# Questions to put to a binder for an archaeal RNA-binding protein

The target is an RNA-binding protein from Candidatus Woesearchaeota archaeon, possibly one domain of it.

Target sequence: MEKIRELRGEVFCYESEDLEKVKKAFELVFPKSTTKISSTQGVYGTKVIILRAKVPKKQLKEAVRNIIQKVQKDDMAKLLRSLKPRMDETGNLFLRFNKQTAFEKEKLVLADESEDTIQVVIAVKAYPASVENYIESVKNLISKPDLSLKYSKE

Starting binder, the first lead: PPSLAEAVNGALSVAQQIFVAAKEGRDVSEDLRNLRRMARRYRRRFPALARLIEELVAAVEAAEASGGSVEAVLRRFVREVQRRYGRRR

Predicted complex (target, then binder):
Amino acid sequence: MEKIRELRGEVFCYESEDLEKVKKAFELVFPKSTTKISSTQGVYGTKVIILRAKVPKKQLKEAVRNIIQKVQKDDMAKLLRSLKPRMDETGNLFLRFNKQTAFEKEKLVLADESEDTIQVVIAVKAYPASVENYIESVKNLISKPDLSLKYSKE
Amino acid sequence: PPSLAEAVNGALSVAQQIFVAAKEGRDVSEDLRNLRRMARRYRRRFPALARLIEELVAAVEAAEASGGSVEAVLRRFVREVQRRYGRRR
Repeated sequence: MEKIRELRGEVFCYESEDLEKVKKAFELVFPKSTTKISSTQGVYGTKVIILRAKVPKKQLKEAVRNIIQKVQKDDMAKLLRSLKPRMDETGNLFLRFNKQTAFEKEKLVLADESEDTIQVVIAVKAYPASVENYIESVKNLISKPDLSLKYSKE
Repeated sequence: PPSLAEAVNGALSVAQQIFVAAKEGRDVSEDLRNLRRMARRYRRRFPALARLIEELVAAVEAAEASGGSVEAVLRRFVREVQRRYGRRR
């Protein structure tokens, strides 16, 4: 059963950072084709490059599977124990991953202690709608990814 | 555990996220929850930083309630952190 409604994310690249390294980190999570690049004046008054992605509906299953596969084993266990504080009332699961580890080790590590992060939102469906049922939907995606993410080969 | 420099950088990173969200008219409640978690975690080891973070959260909430400028609050926070810790971003 399809339970994923949306997958989106963002990451910042500061003037002192190598944009290609930040792109590589972001691409661990989001297909390059789904990424838009913009810039704004940051809080310091200097330029900040913003990488943002919103994954098209046809790519959602594969992109979420990719995330699940790349989360470190110990962090997946931690995530499963901590879904409720990361879930809102509309089924958005908020995740933050270490930017440097994504670039250097090609692994997704939860960054609860907050250094520079890749912010990821996985929106799920549940019927009837409730936080408890949203949490169950996420647990099903993680524990049975092949069944939950069955899709036609393309 | 994080060093003081790492903790300061983390707080500044979340401040930047709030600043950009405010510029775009987006919700900041998740970022405020992150700041509260940081303040609780740092209270024992870095009490001055934890207080600054708590003050930031209160100031953002006050600005939202009064229709004030969240961007201005974030600029003041970053200047204060730089003054105390000598950091730039």

Every structure and every outcome here is computed; no affinity has been measured.

## Gln16Glu

Problem: Residue 16 lies on the binder's helix 1. Does the Gln16Glu variant weaken or strengthen the predicted association of the binder with the target?

Solution: It strengthens it, by prediction, and Glu16 is carried forward. Both side chains rest against the target's Phe12, Tyr14, Gly42 and Val43, and both hydrogen-bond to the backbone of Val43. The listed contacts are identical, so they do not explain the gain.

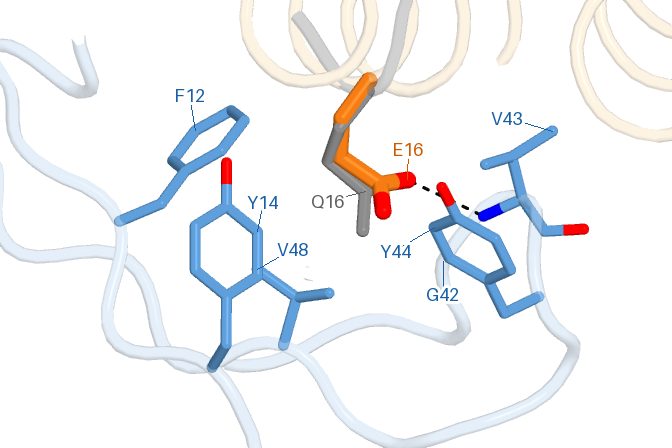
Close-up of Gln16Glu, with the old side chain in gray, the new one in orange and the target's Phe12, Tyr14, Gly42, Val43, Tyr44 and Val48 in blue. Only one of the repeated predictions is pictured each time, with dashes for its possible hydrogen bonds; a bond that most other predictions lack is treated as absent in the text.

## Arg84Glu

Problem: Now a full charge reversal on helix 4 of the binder. Could I trouble you to assess whether Arg84Glu turns the current lead into a better or a worse binder?

Solution: Neither; the design is predicted to stay comparable, and the lead keeps Arg84. Neither side chain has a lasting contact with the target. Even a reversed charge probably matters little where there is nothing nearby to feel it.

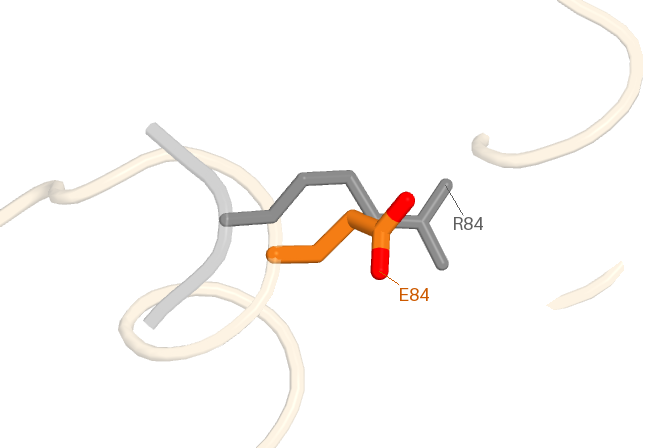
Close-up of Arg84Glu, where no target residue is close enough to be drawn.

## Ser13Asp + Lys23Gln

Problem: Both residues sit on helix 1. In a hypothetical where the current lead acquires Ser13Asp and Lys23Gln together, which direction would binding move?

Solution: Sharply downward, according to the prediction, and neither mutation is kept. In the lead, Ser13 only grazes the target's Tyr14 and Asp116, while Lys23 hydrogen-bonds to Thr40 and to the backbone of Gln41. The variant's predicted placement is too uncertain to read new contacts from, and the pair leaves the blame undivided.

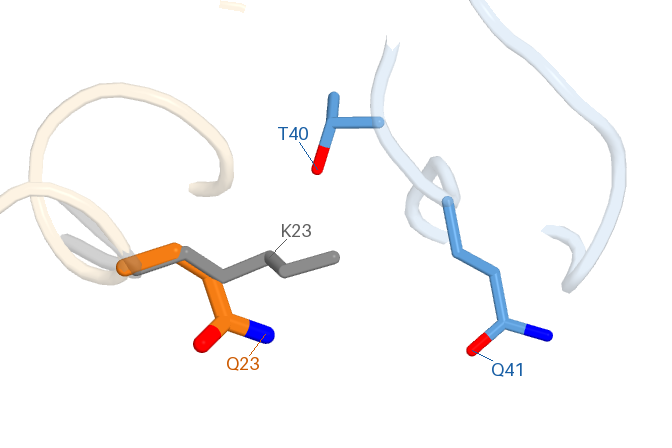
Close-up of Lys23Gln, the variant laid onto the earlier design's pose, with the target's Thr40 and Gln41.

## Glu16Leu + Gln17Trp

Problem: Two neighboring polar residues on helix 1 become large and hydrophobic. What is the net effect on predicted binding when the current lead is altered to give the Glu16Leu + Gln17Trp variant?

Solution: A net loss, so Glu16 and Gln17 stay. Leu16 still meets Phe12 and Tyr14 and adds Val48, but the hydrogen bond to the backbone of Val43 is gone. Trp17 covers Glu10, Val11, Phe12 and Gln119, yet gives up Gln17's hydrogen bond to Arg96. The likely reason is that added hydrophobic surface does not repay the lost polar contacts, though the two mutations cannot be separated.

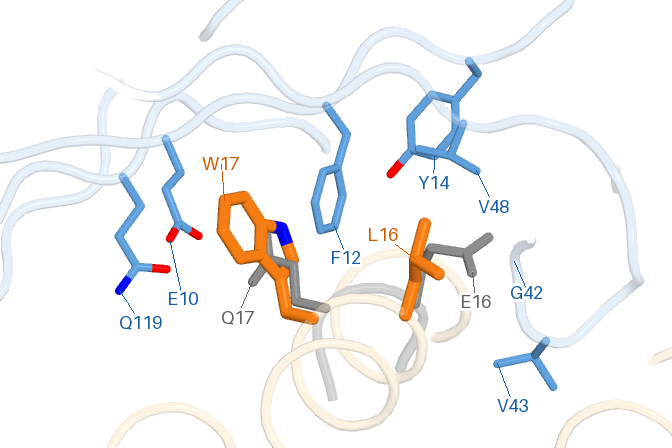
Close-up of Glu16Leu and Gln17Trp, with the target's Glu10, Phe12, Tyr14, Gly42, Val43, Val48 and Gln119.

## Glu30Lys + Arg89Tyr

Problem: One mutation falls on helix 2, the other in the loop at the binder's C-terminal end. Should I expect Glu30Lys + Arg89Tyr to boost binding?

Solution: No, expect a predicted decline; the lead is unchanged. Glu30 lies on Phe94 and forms a salt bridge with the target's Arg96. Lys30 keeps Phe94 and hydrogen-bonds to Gln119, but the salt bridge is lost, as are the contacts of Gln17 and Asp31 with Arg96. A positive side chain near Arg96 is probably unwelcome. Tyr89 also trades Arg89's contact with Tyr14 for a marginal one with Tyr44, so its share remains open.

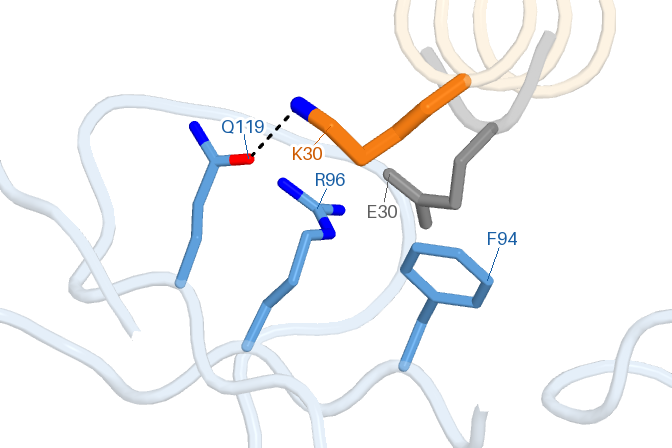
Close-up of Glu30Lys, with the target's Phe94, Arg96 and Gln119.

## Lys23Pro

Problem: Position 23 on helix 1 returns, this time alone. Does the Lys23Pro variant weaken or strengthen the predicted association with the target?

Solution: It weakens it, and Lys23 remains. The hydrogen bonds to Thr40 and to the backbone of Gln41 disappear, and Pro23 finds no lasting contact to replace them. Proline's side chain has no polar group to offer, which probably accounts for at least part of the loss.

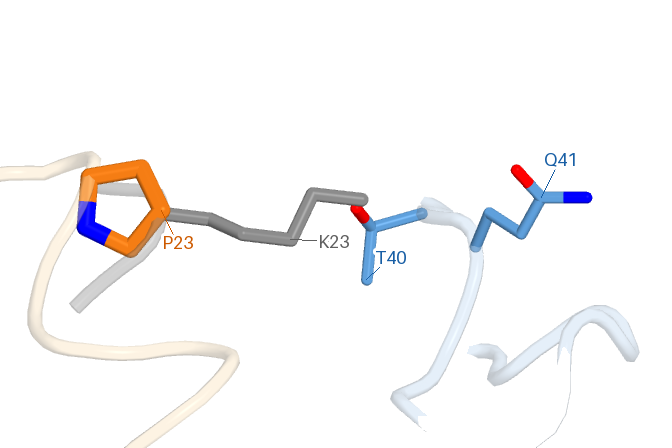
Close-up of Lys23Pro, with the target's Thr40 and Gln41.

## Ser13Asp + Gln82His

Problem: Ser13Asp is back, now partnered with a mutation on helix 4. Could I trouble you to assess whether Ser13Asp + Gln82His makes a better or a worse binder?

Solution: A better one, by prediction, and both mutations join the lead. Where Ser13 made only slight contact, Asp13 hydrogen-bonds to Tyr14 and to both the side chain and backbone of Thr117. It also lies against Asp116, a like charge that its new hydrogen bonds may outweigh. His82 rests on Tyr44, just as Gln82 did. The new contacts gather around Asp13, but the pair was scored together, so the credit is shared.

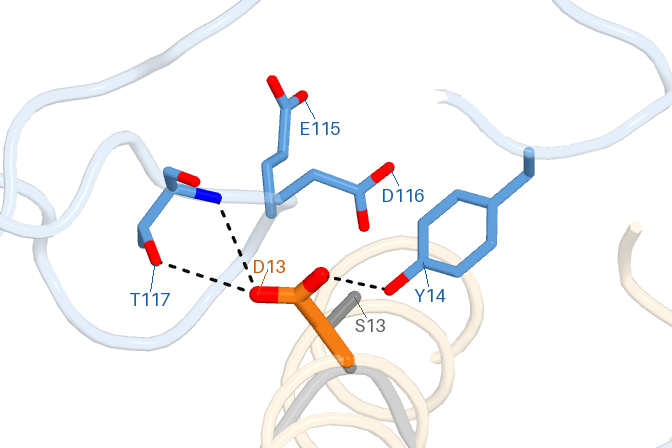
Close-up of Ser13Asp, with the target's Tyr14, Glu115, Asp116 and Thr117.

## Asn34Glu

Problem: Asn34 is on helix 2. In a hypothetical where the current lead acquires Asn34Glu, which direction would binding move?

Solution: Far downward, the prediction says, and Asn34 stays for now. Asn34 lies against the target's Arg96, where an acid might look like a natural partner. The variant has no reliable predicted placement, however, so the contacts cannot explain the fall.

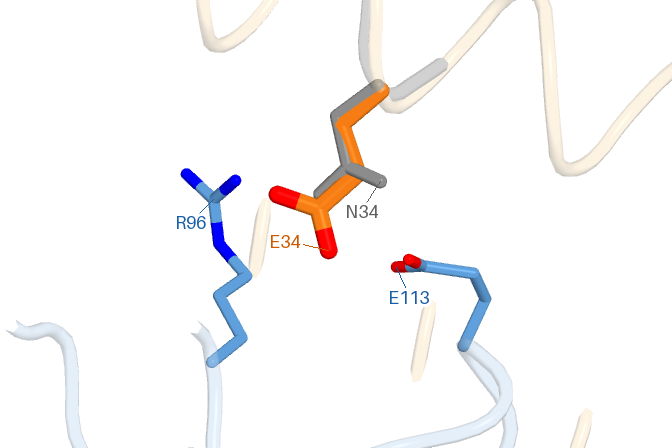
Close-up of Asn34Glu, the variant laid onto the earlier design's pose, with the target's Arg96 and Glu113.

## Arg37Lys

Problem: Positive charge replaces positive charge on helix 2. What is the net effect on predicted binding when the current lead becomes the Arg37Lys variant?

Solution: A large net loss, and Arg37 is retained. Arg37 sits near Arg96, a like charge; Lys37 instead hydrogen-bonds to the backbone of Pro85. Elsewhere, Glu6 loses its contact with Glu115, and Asp13 loses its hydrogen bonds to Thr117. Those losses fit the direction, but why so mild a swap should cause them is not clear.

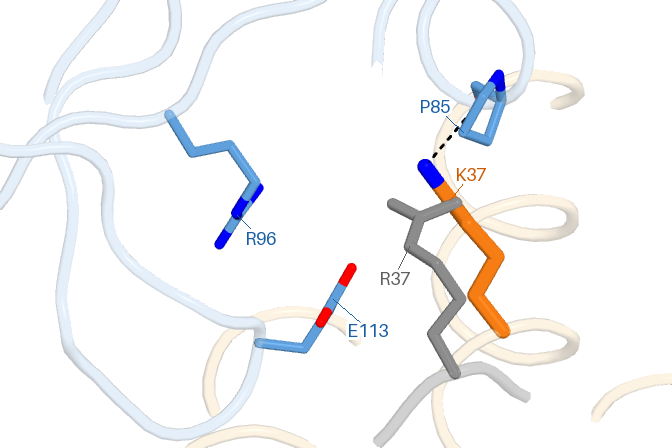
Close-up of Arg37Lys, with the target's Pro85, Arg96 and Glu113.

## Asp31Glu + Tyr42Glu

Problem: Both mutations put glutamate on helix 2. Should I expect Asp31Glu + Tyr42Glu to boost binding?

Solution: No, expect a steep predicted decline; neither is adopted. In the lead, Asp31 forms a salt bridge with Arg96, and Tyr42 hydrogen-bonds to the backbone of Glu113. The variant's placement is too doubtful to show what replaces them. A negative charge at 42, near the target's Glu113, may be part of the trouble, but the pair does not isolate it.

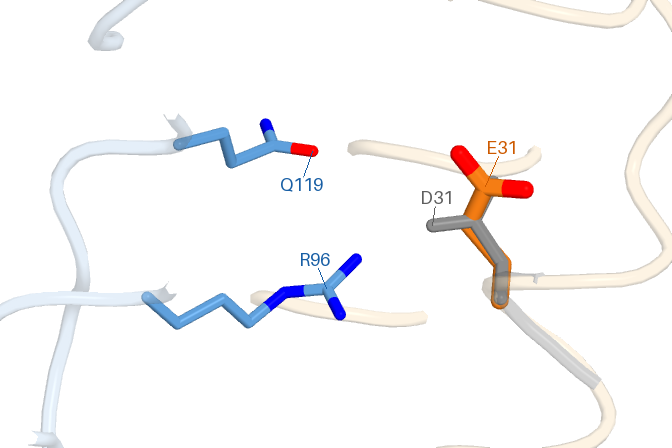
Close-up of Asp31Glu, the variant laid onto the earlier design's pose, with the target's Arg96 and Gln119.

## Glu6Met + Asn34Glu

Problem: Asn34Glu gets a second hearing, with a helix 1 mutation beside it. Does the Glu6Met + Asn34Glu variant weaken or strengthen the predicted association?

Solution: It strengthens it, and both mutations enter the lead. Glu6 sat against Glu115, acid beside acid; Met6 removes that clash of charge and touches Ser114 as well as Glu115. Glu34 keeps Asn34's contact with Arg96 and adds a salt bridge. Since Asn34Glu alone fared far worse, its value appears to depend on its company. Glu6Met has not been tried alone.

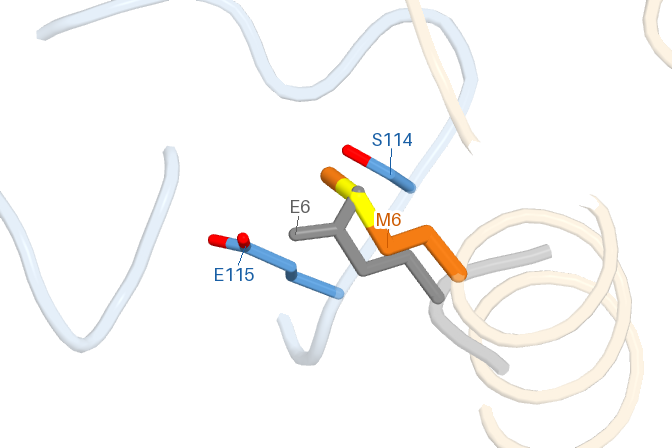
Close-up of Glu6Met, with the target's Ser114 and Glu115.

## Met6Asp

Problem: An acid goes back to position 6. Could I trouble you to assess whether Met6Asp turns the current lead into a better or a worse binder?

Solution: A much worse one, by prediction, so Met6 stays. Met6 lies on Ser114 and Glu115, and a negative charge beside Glu115 is probably unfavorable. Still, earlier leads carried Glu6 alongside Asn34, so the penalty may depend on context. No trustworthy placement exists for Asp6.

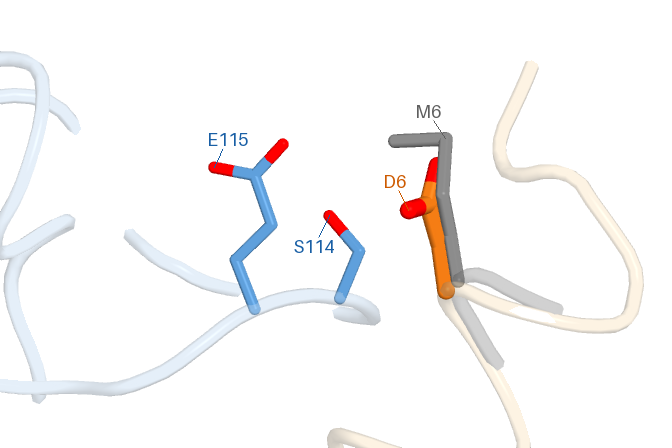
Close-up of Met6Asp, the variant laid onto the earlier design's pose, with the target's Ser114 and Glu115.

## Met6Asp + Lys23Gln

Problem: In a hypothetical where the current lead acquires both of these helix 1 mutations, which direction would binding move?

Solution: Strongly downward, as predicted, and the lead holds. The contacts at stake are Met6's with Ser114 and Glu115, and Lys23's hydrogen bonds to Thr40 and the backbone of Gln41. Met6Asp alone already brings a large loss, so this result says little about Lys23Gln. Again the variant's placement is unreliable.

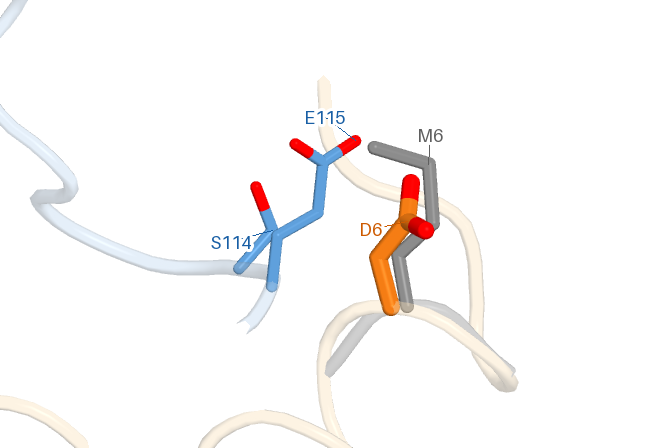
Close-up of Met6Asp, the variant laid onto the earlier design's pose, with the target's Ser114 and Glu115.

## Glu34Asp + Tyr42Val

Problem: Two helix 2 side chains shrink. What is the net effect on predicted binding when the current lead is altered to give the Glu34Asp + Tyr42Val variant?

Solution: A net loss; Glu34 and Tyr42 remain. Asp34 keeps the salt bridge with Arg96 but not the broader contact. Val42 loses everything Tyr42 had at Glu113, including the hydrogen bond to its backbone, which valine's nonpolar side chain cannot make. Asp13 gains a salt bridge with Arg96, while Glu30 and Asp31 lose theirs. The two mutations share the blame.

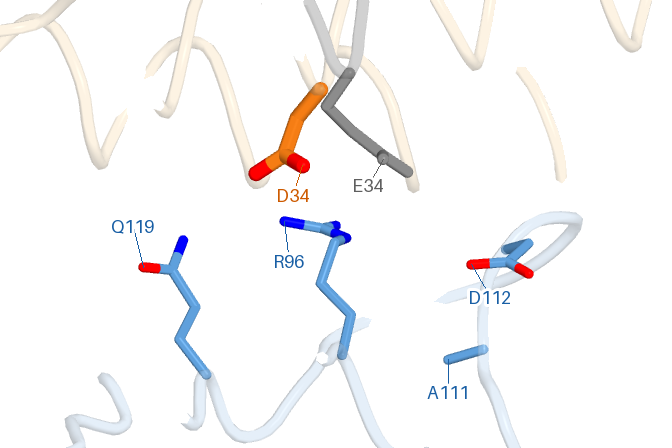
Close-up of Glu34Asp, with the target's Arg96, Ala111, Asp112 and Gln119.

## Asp31Trp + Arg88Glu

Problem: Helix 2 gains a large aromatic, and the C-terminal loop swaps its charge. Should I expect Asp31Trp + Arg88Glu to boost binding?

Solution: No, expect a predicted decline, with the lead unchanged. Trp31 settles on Gln119 but, being uncharged, cannot keep Asp31's salt bridge with Arg96. That is a likely contributor. Arg88 had only a faint contact with Tyr44, and Glu88 has none that lasts, so its part is probably smaller, though untested alone.

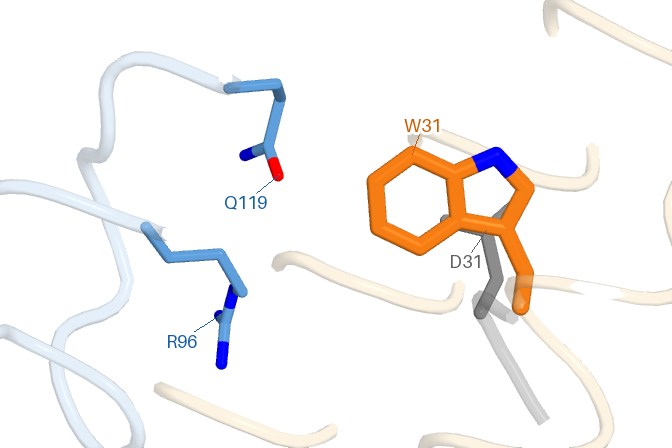
Close-up of Asp31Trp, with the target's Arg96 and Gln119.

## Ala7His

Problem: Ala7 is on helix 1, near the target's edge. Does the Ala7His variant weaken or strengthen the predicted association?

Solution: It does neither, and Ala7 stays. Ala7 has a fleeting contact with Glu113; His7 has an equally slight one with Ser114. A larger side chain that gains so little contact would be expected to change little.

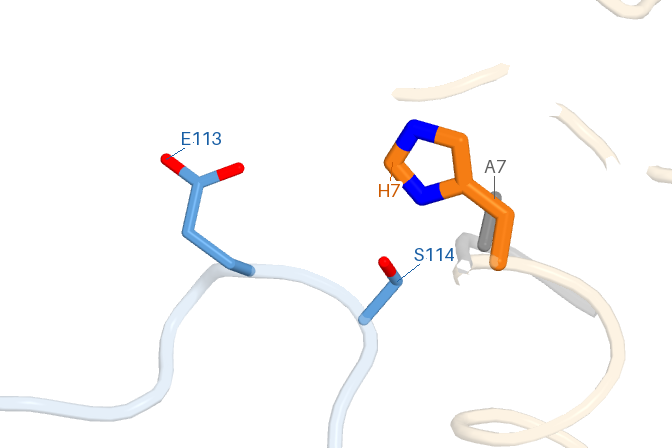
Close-up of Ala7His, with the target's Glu113 and Ser114.

## Glu16Ile + Arg33Asn

Problem: Position 16 on helix 1 is tested once more, together with Arg33 on helix 2. Could I trouble you to assess whether Glu16Ile + Arg33Asn makes a better or a worse binder?

Solution: A far worse one, by prediction, and neither is kept. Isoleucine cannot make Glu16's hydrogen bond to the backbone of Val43, which may contribute. Arg33 has only slight contact with Asp88 and Phe94. The variant's placement is uncertain, and the pair is not separated.

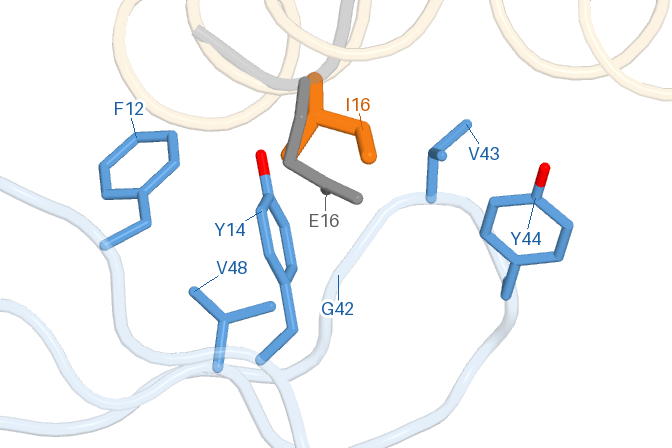
Close-up of Glu16Ile, the variant laid onto the earlier design's pose, with the target's Phe12, Tyr14, Gly42, Val43, Tyr44 and Val48.

## The final lead

The best design carries Glu6Met, Ser13Asp, Gln16Glu, Asn34Glu and Gln82His, and is predicted to be far better than the start.

Final binder: PPSLAMAVNGALDVAEQIFVAAKEGRDVSEDLRELRRMARRYRRRFPALARLIEELVAAVEAAEASGGSVEAVLRRFVREVHRRYGRRR

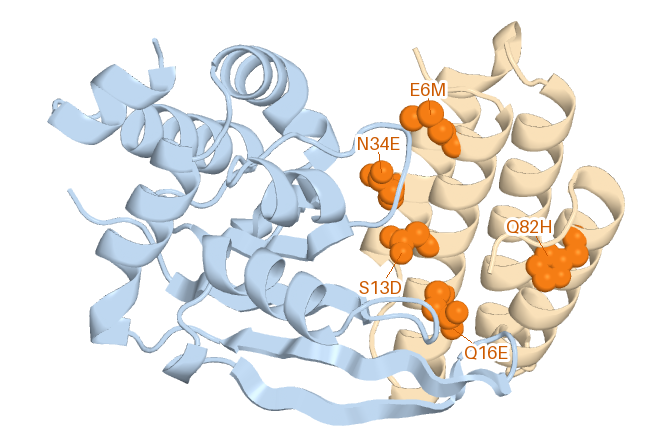
The whole final complex, with the target in pale blue, the binder in pale orange and the side chains that differ from the start as orange spheres.

## What this target wants from a binder

The predictions favor acids facing the target's Arg96: Glu30, Asp31 and Glu34 all form salt bridges with it. Swaps to lysine at 30 or tryptophan at 31 came with losses, though always in pairs, and Glu34 helped only when Met6 arrived with it.

On helix 1, they favor a polar side chain at 16 that can reach the backbone of Val43. Glutamate beat glutamine there, while leucine and isoleucine appeared only in losing pairs. Lys23 is worth keeping for Thr40 and Gln41: proline alone is worse, and glutamine has never been judged alone. Asp13 looks useful beside Tyr14 and Thr117, with its credit shared with His82.

Near the acidic stretch from Asp112 to Asp116, they favor Met6 over aspartate and Tyr42 over glutamate or valine, the last two with doubt because each came in a pair. Arg37 should stay arginine, even if the reason is unclear. Positions 7 and 84 tolerated the one change each received, so effort is better spent elsewhere.